User: The target is isoform 2 of AP-1 complex subunit sigma-1A: MMRFMLLFSRQGKLRLQKWYLATSDKERKKMVRELMQVVLARKPKMCSFLEWRDLKVVYKRYASLYFCCAIEGQDNELITLELIHRYVELLDKYFGSVCELDIIFNFEKAYFILDEFLMGGDVQDTSTFPFSH

The starting nanobody, numbered sequentially along its chain, is: QVQLVESGGGLVQAGGSLRLSCTASGYTVSDDPMAWYRQAPGKERELVAAILSNGETDYADSVKGRFTISRDNTKNTVSLQMDSLKPEDTAVYYCNALIFPDDRVRAKRFWGQGTQVTVSS

Advisor: Every structure here is computed, and every verdict on binding comes from a prediction of the interface, not a measurement.

User: What does Leu98Val/Lys108Thr in the nanobody's CDR3 do?

Advisor: It is predicted to be severely damaging. Leu98 rests against target Leu78 and Ile79, while Lys108 only grazes target Gln124 and Thr126. The variant has no reliable pose, so neither edit can be singled out.

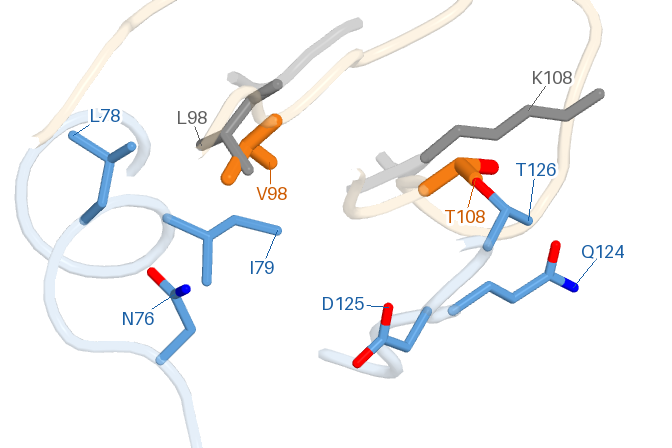
Leu98Val/Lys108Thr near target Leu78, Ile79, Gln124 and Thr126, with old side chains gray, new ones orange and target residues blue. Here and below, any dashes link polar atoms that lie close in one sampled model; the description keeps to bonds found in a majority of the models.

User: And Asp58Gln/Arg106Gly, in CDR2 and CDR3?

Advisor: This pair is also predicted to be very damaging. Asp58 hydrogen-bonds to target Ser48 and forms a salt bridge with target Lys60, while Arg106 pairs with target Asp122. Both charges go, and glycine may loosen the loop, but the complex is too uncertain to show what matters.

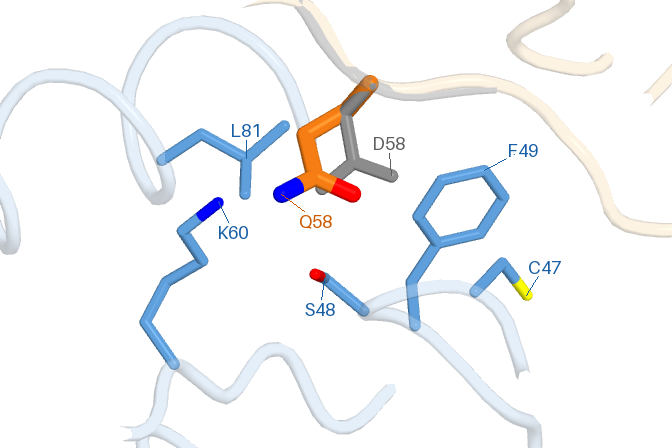
Asp58Gln beside target Ser48, Phe49 and Lys60.

User: What about Pro33Lys/Leu52Thr, in CDR1 and CDR2?

Advisor: Heavy damage is predicted. Pro33 sits against Leu78 and Glu82 on a target helix, and Leu52 against that helix's Leu81. No dependable pose emerges, though polar replacements plausibly suit this largely greasy surface poorly.

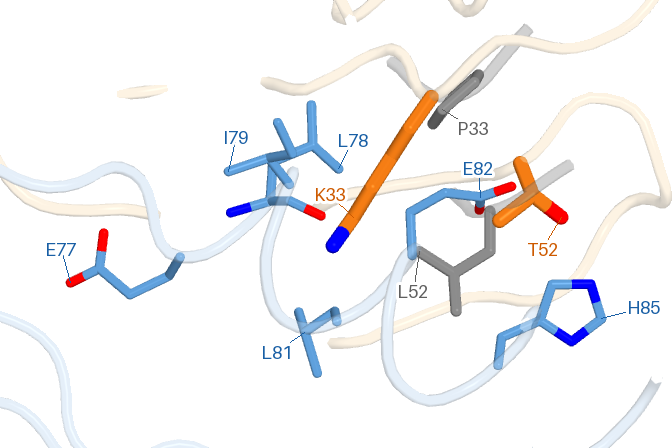
Pro33Lys/Leu52Thr near target Leu78, Leu81 and Glu82.

User: How does Met34Thr/Arg109Ser, in CDR1 and CDR3, fare?

Advisor: It is predicted to be strongly advantageous and becomes the template. Residue 34 only brushes target Leu78, before and after. Arg109 has a salt bridge to target Asp125 and touches target Asn76, Val123 and Thr126, whereas serine keeps just a backbone hydrogen bond to target Gln124. Binder Arg106 also loses its packing against target Asp122. These losses don't explain the gain, and neither edit can take sole credit.

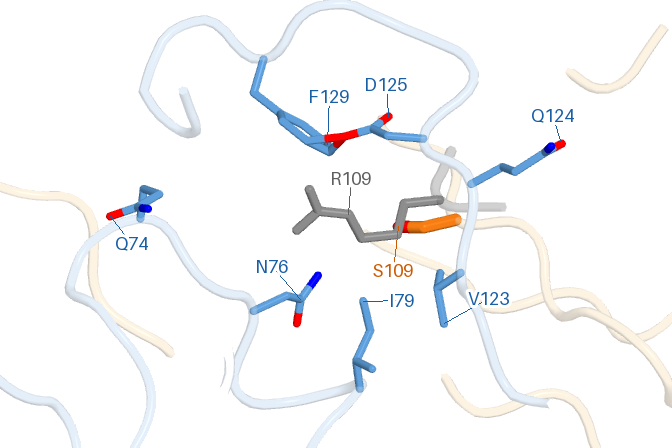
Arg109Ser near target Asn76, Val123, Gln124 and Asp125.

User: What happens with Val105Leu in CDR3?

Advisor: It is predicted to be tolerated, with no real change, so the template stays. Valine here skims target Gly121, while leucine lies against it and reaches target Leu83 and Phe117. The patch seems to accept a larger hydrophobic group without rewarding it.

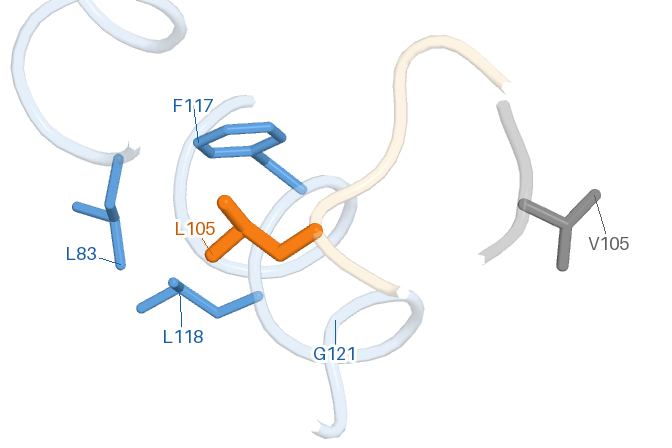
Val105Leu beside target Leu83, Phe117, Leu118 and Gly121.

User: And its neighbor, Arg104Ser?

Advisor: This too is predicted to be tolerated, and is not kept. Arg104 only grazes target Arg86 and Gly120; serine retains the faint Arg86 contact, and binder Val105 gains contact with target Leu118. The arginine apparently contributes little.

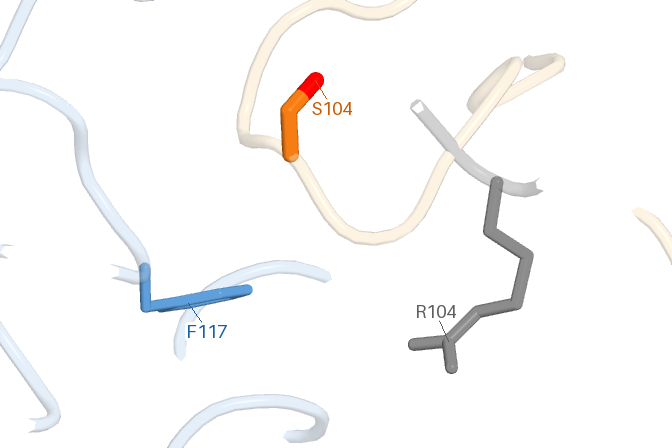
Arg104Ser with target Phe117 nearby.

User: What about Asp58His/Ala107Asn, in CDR2 and CDR3?

Advisor: The prediction is that it is severely damaging. Histidine lies against target Cys47, Ser48, Phe49 and Leu81, but loses aspartate's hydrogen bond to Ser48 and salt bridge to target Lys60. Asn107 keeps the backbone bond to target Gln124 and adds contact with target Ile79. Binder Tyr37 and Ala60 lose contacts with target Leu78 and Phe49 respectively, hinting that the ring may disturb the fit.

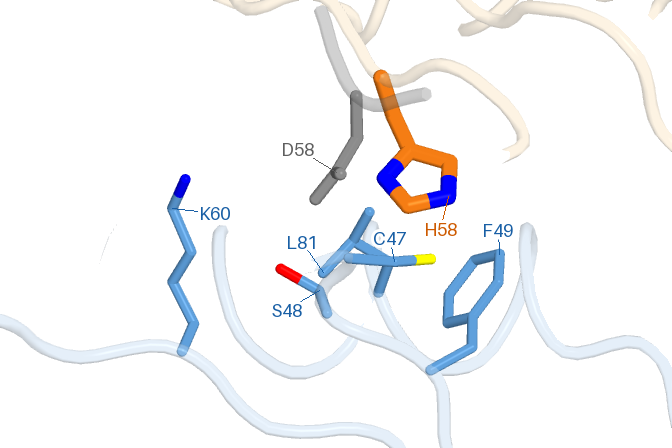
Asp58His among target Cys47, Ser48, Phe49, Lys60 and Leu81.

User: And Asp58Thr alone?

Advisor: It is predicted to be damaging. Threonine still touches target Phe49 but gives up the bonds to target Ser48 and Lys60. Its short, branched shape may fit poorly, with nothing gained to offset those losses.

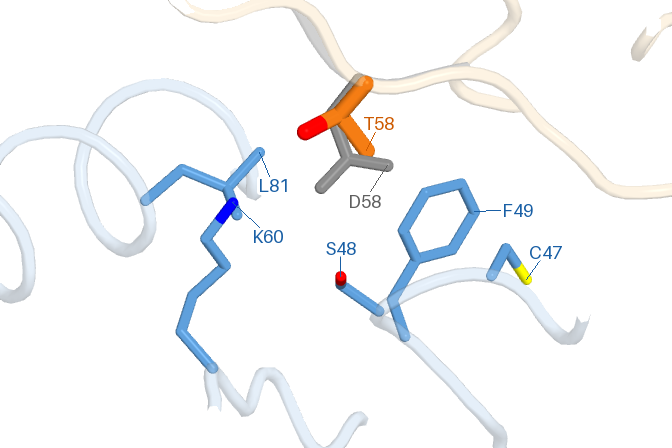
Asp58Thr near target Ser48, Phe49 and Lys60.

User: What does Phe100Gln/Arg104Ser do in CDR3?

Advisor: This is predicted to be damaging as well. Phe100 lies against target Glu82 and Arg86, but neither new residue holds a lasting contact. Since Arg104Ser alone is tolerated, the likely cause is losing the aromatic ring, which can cover the nonpolar stems of those charged side chains.

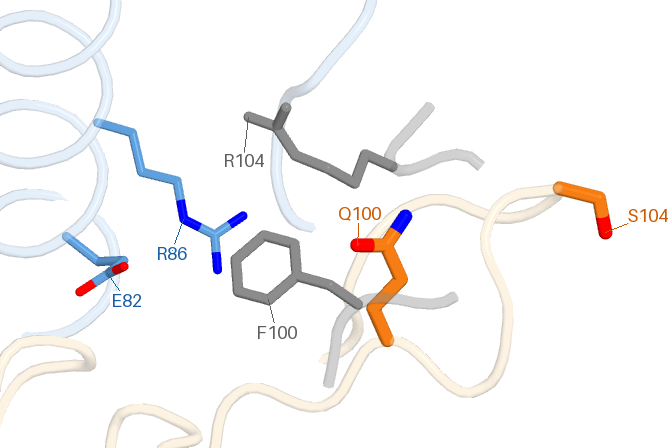
Phe100Gln/Arg104Ser near target Glu82 and Arg86.

User: How does Leu98Val do by itself?

Advisor: It is predicted to be advantageous and joins the template. Valine keeps leucine's contacts with target Leu78 and Ile79. Binder Ala107 now meets target Ile79 too, and binder Ser109 hydrogen-bonds to target Asp125, so the smaller side chain may let CDR3 settle closer. This casts suspicion on Lys108Thr in the first step, although the template has changed since.

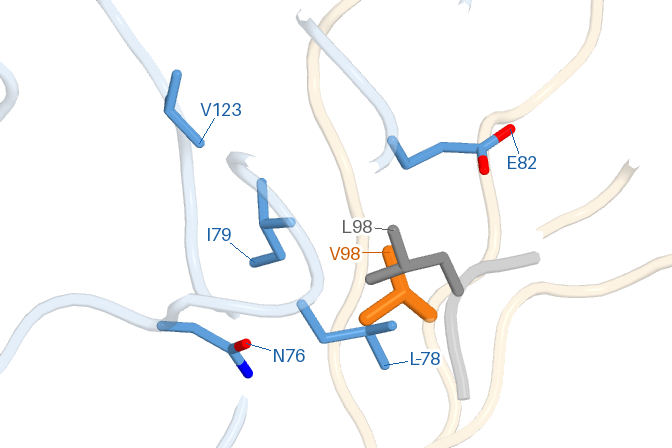
Leu98Val beside target Leu78 and Ile79.

User: What about Asp58Ser/Phe100Ser?

Advisor: The pair is predicted to be highly damaging. Ser58 only skims target Ser48 and Lys60, where aspartate forms bonds, and Ser100 lets go of target Glu82, Leu83 and Arg86. Binder Val105 also loses target Phe117. Shrinking both side chains probably weakens separate parts of the interface at once.

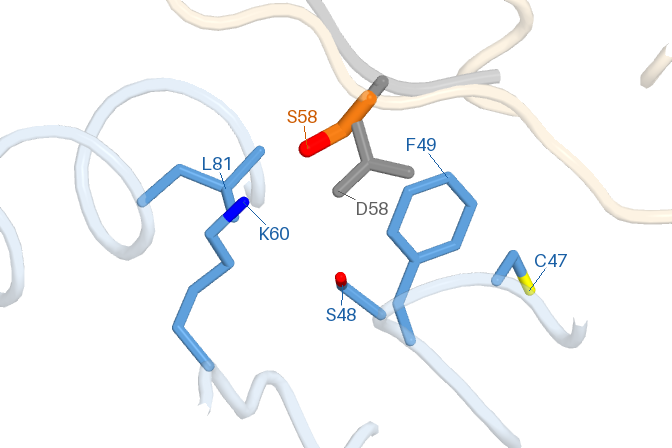
Asp58Ser near target Ser48, Phe49, Lys60 and Leu81.

User: And Asp58Asn?

Advisor: It is predicted to be tolerated, leaving the template as it is. Asparagine loses the bonds to target Ser48 and Lys60 but rests against target Leu81. The salt bridge therefore seems dispensable when the replacement keeps aspartate's shape and finds another contact.

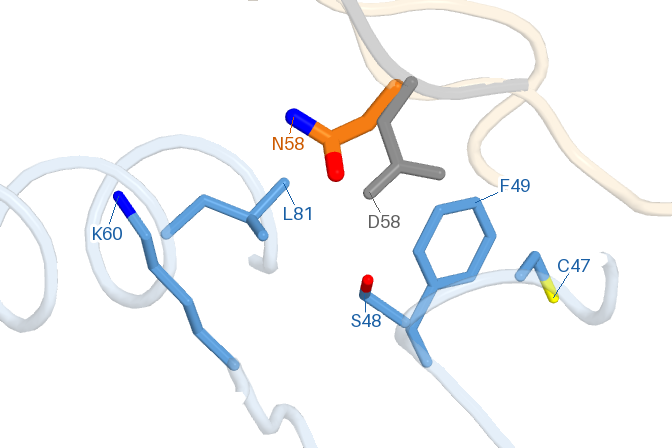
Asp58Asn beside target Ser48, Lys60 and Leu81.

User: What does Val98Met do?

Advisor: The predictions class it as damaging. Methionine keeps contact with target Leu78 and Ile79 and extends to target Glu82, but binder Ala107 loses its contact with Ile79. As with leucine, a longer side chain may crowd the loop.

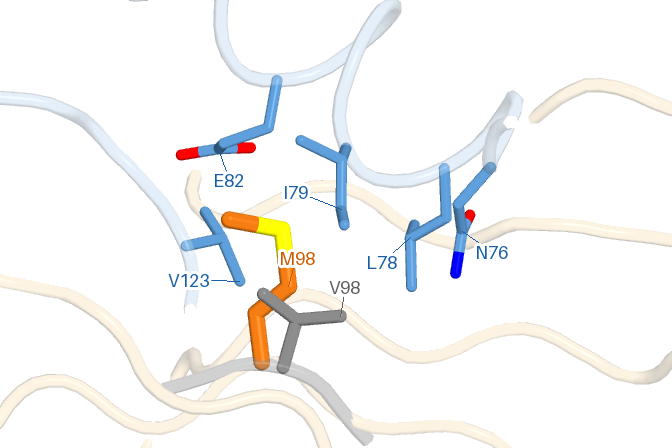
Val98Met near target Leu78, Ile79 and Glu82.

User: And Ser53Leu in CDR2?

Advisor: It is predicted to be very damaging. Ser53 hydrogen-bonds to target Glu82 through both its hydroxyl and its backbone, while leucine hardly reaches that residue. A bulky group with no hydrogen-bond donor probably displaces the backbone as well.

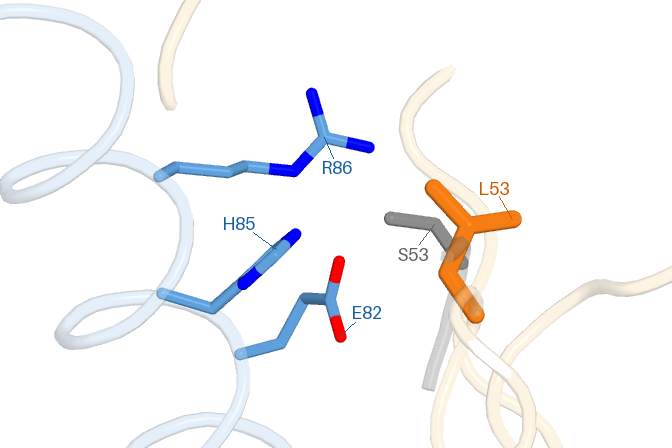
Ser53Leu near target Glu82, His85 and Arg86.

User: What about Pro33Val/Ser109Asp?

Advisor: Severe damage is predicted. In the template, Pro33 meets target Leu78 and Glu82, and Ser109 hydrogen-bonds to target Asp125. The variant cannot be placed with confidence. Aspartate may repel Asp125, or losing proline may reshape CDR1; this step cannot separate the two.

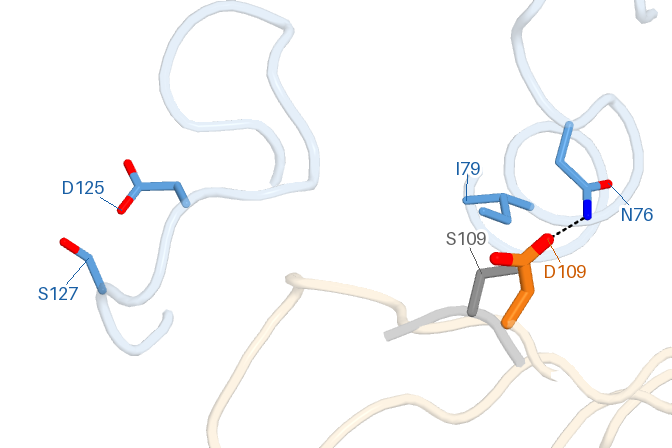
Ser109Asp near target Asp125 and Ser127.

User: How does Asp58Glu/Ala107Asn fare?

Advisor: It is predicted to be advantageous, and both edits enter the template. Glutamate keeps the hydrogen bond to target Ser48 and the salt bridge to target Lys60, and its longer chain reaches target Leu81. Asn107 touches target Ile79 as alanine does, and binder Val105 gains target Val123. Neither edit is isolated, but Asn107's presence here points to histidine as the likelier problem in Asp58His/Ala107Asn.

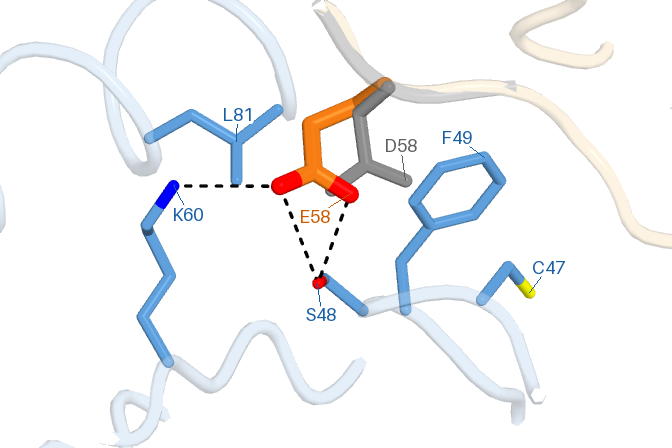
Asp58Glu beside target Ser48, Lys60 and Leu81.

User: And Tyr59Met in CDR2?

Advisor: The edit is predicted to be tolerated, and the template keeps tyrosine. Either side chain only brushes target Cys47 and Phe49, so this position appears peripheral.

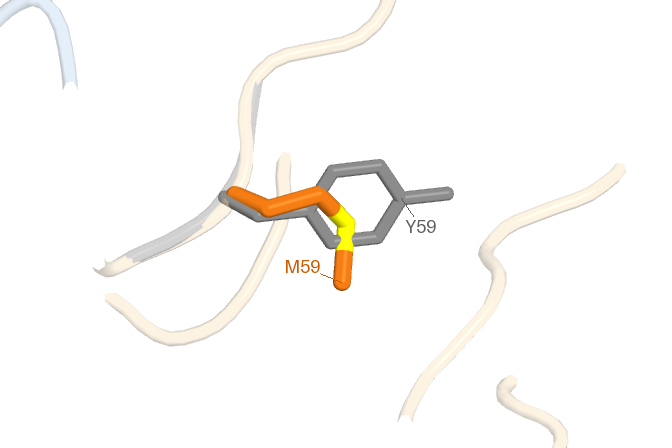
Tyr59Met, with no target residue close enough to be drawn.

User: What does Ser109Asn do?

Advisor: It is predicted to be tolerated, making no appreciable difference, and is not kept. Serine in this template touches target Ser127. Asparagine contacts target Ile79 and Asp125 and uses its backbone to bond with target Thr126 and Ser127, but binder Asn107 loses Ile79. The gains and loss may cancel.

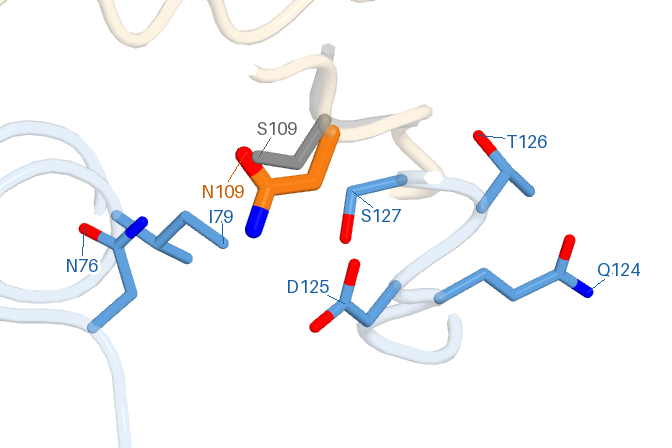
Ser109Asn near target Ile79, Asp125, Thr126 and Ser127.

User: Which design is best overall, and what does this target want?

Advisor: The best carries Met34Thr/Asp58Glu/Leu98Val/Ala107Asn/Arg109Ser. It has a confidently modelled interface and is predicted to bind far better than the start: QVQLVESGGGLVQAGGSLRLSCTASGYTVSDDPTAWYRQAPGKERELVAAILSNGETEYADSVKGRFTISRDNTKNTVSLQMDSLKPEDTAVYYCNAVIFPDDRVRNKSFWGQGTQVTVSS

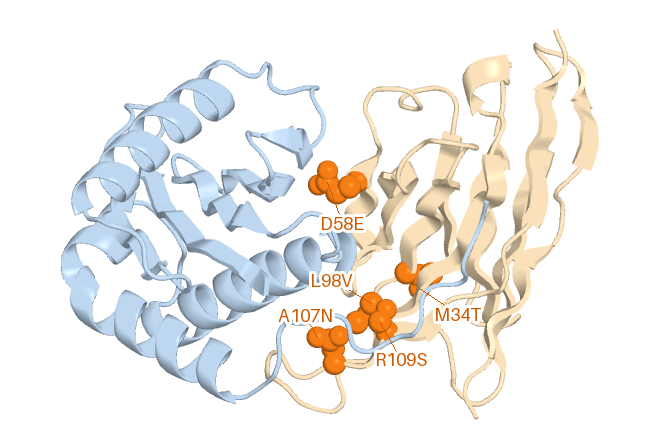
The final complex, with the target pale blue, the binder pale orange and side chains that differ from the start as orange spheres.

The predictions favor close coverage of the target helix spanning Glu77 to Arg86. On the binder, that means compact, hydrophobic valine at 98 against target Leu78 and Ile79, an aromatic ring at 100 over target Glu82, Leu83 and Arg86, and a small hydrogen-bond donor at 53 for target Glu82. Binder Pro33 and Leu52 also cover this helix and seem worth keeping, though they change only in paired edits.

Beside the helix, the best design has glutamate at binder position 58, linking target Ser48, Lys60 and Leu81; aspartate and asparagine are also accommodated. Valine or leucine at 105 suits the hydrophobic patch around target Phe117, and a small, neutral polar residue suits 109, near target Asp125 and Ser127. Binder positions 59 and 104 appear forgiving. Untested binder residues add support, including Tyr37 at target Asn76 and Glu77, Glu56 at target Lys60, Asp61 at target Arg42, and Trp111 at target Phe129 and Pro130.

The predictions disfavor long side chains at binder position 98, hydrophobic bulk at 53 and threonine at 58. On the weaker evidence of paired edits, they also argue against polar replacements at 100, histidine, serine or glutamine at 58, and an acid at 109.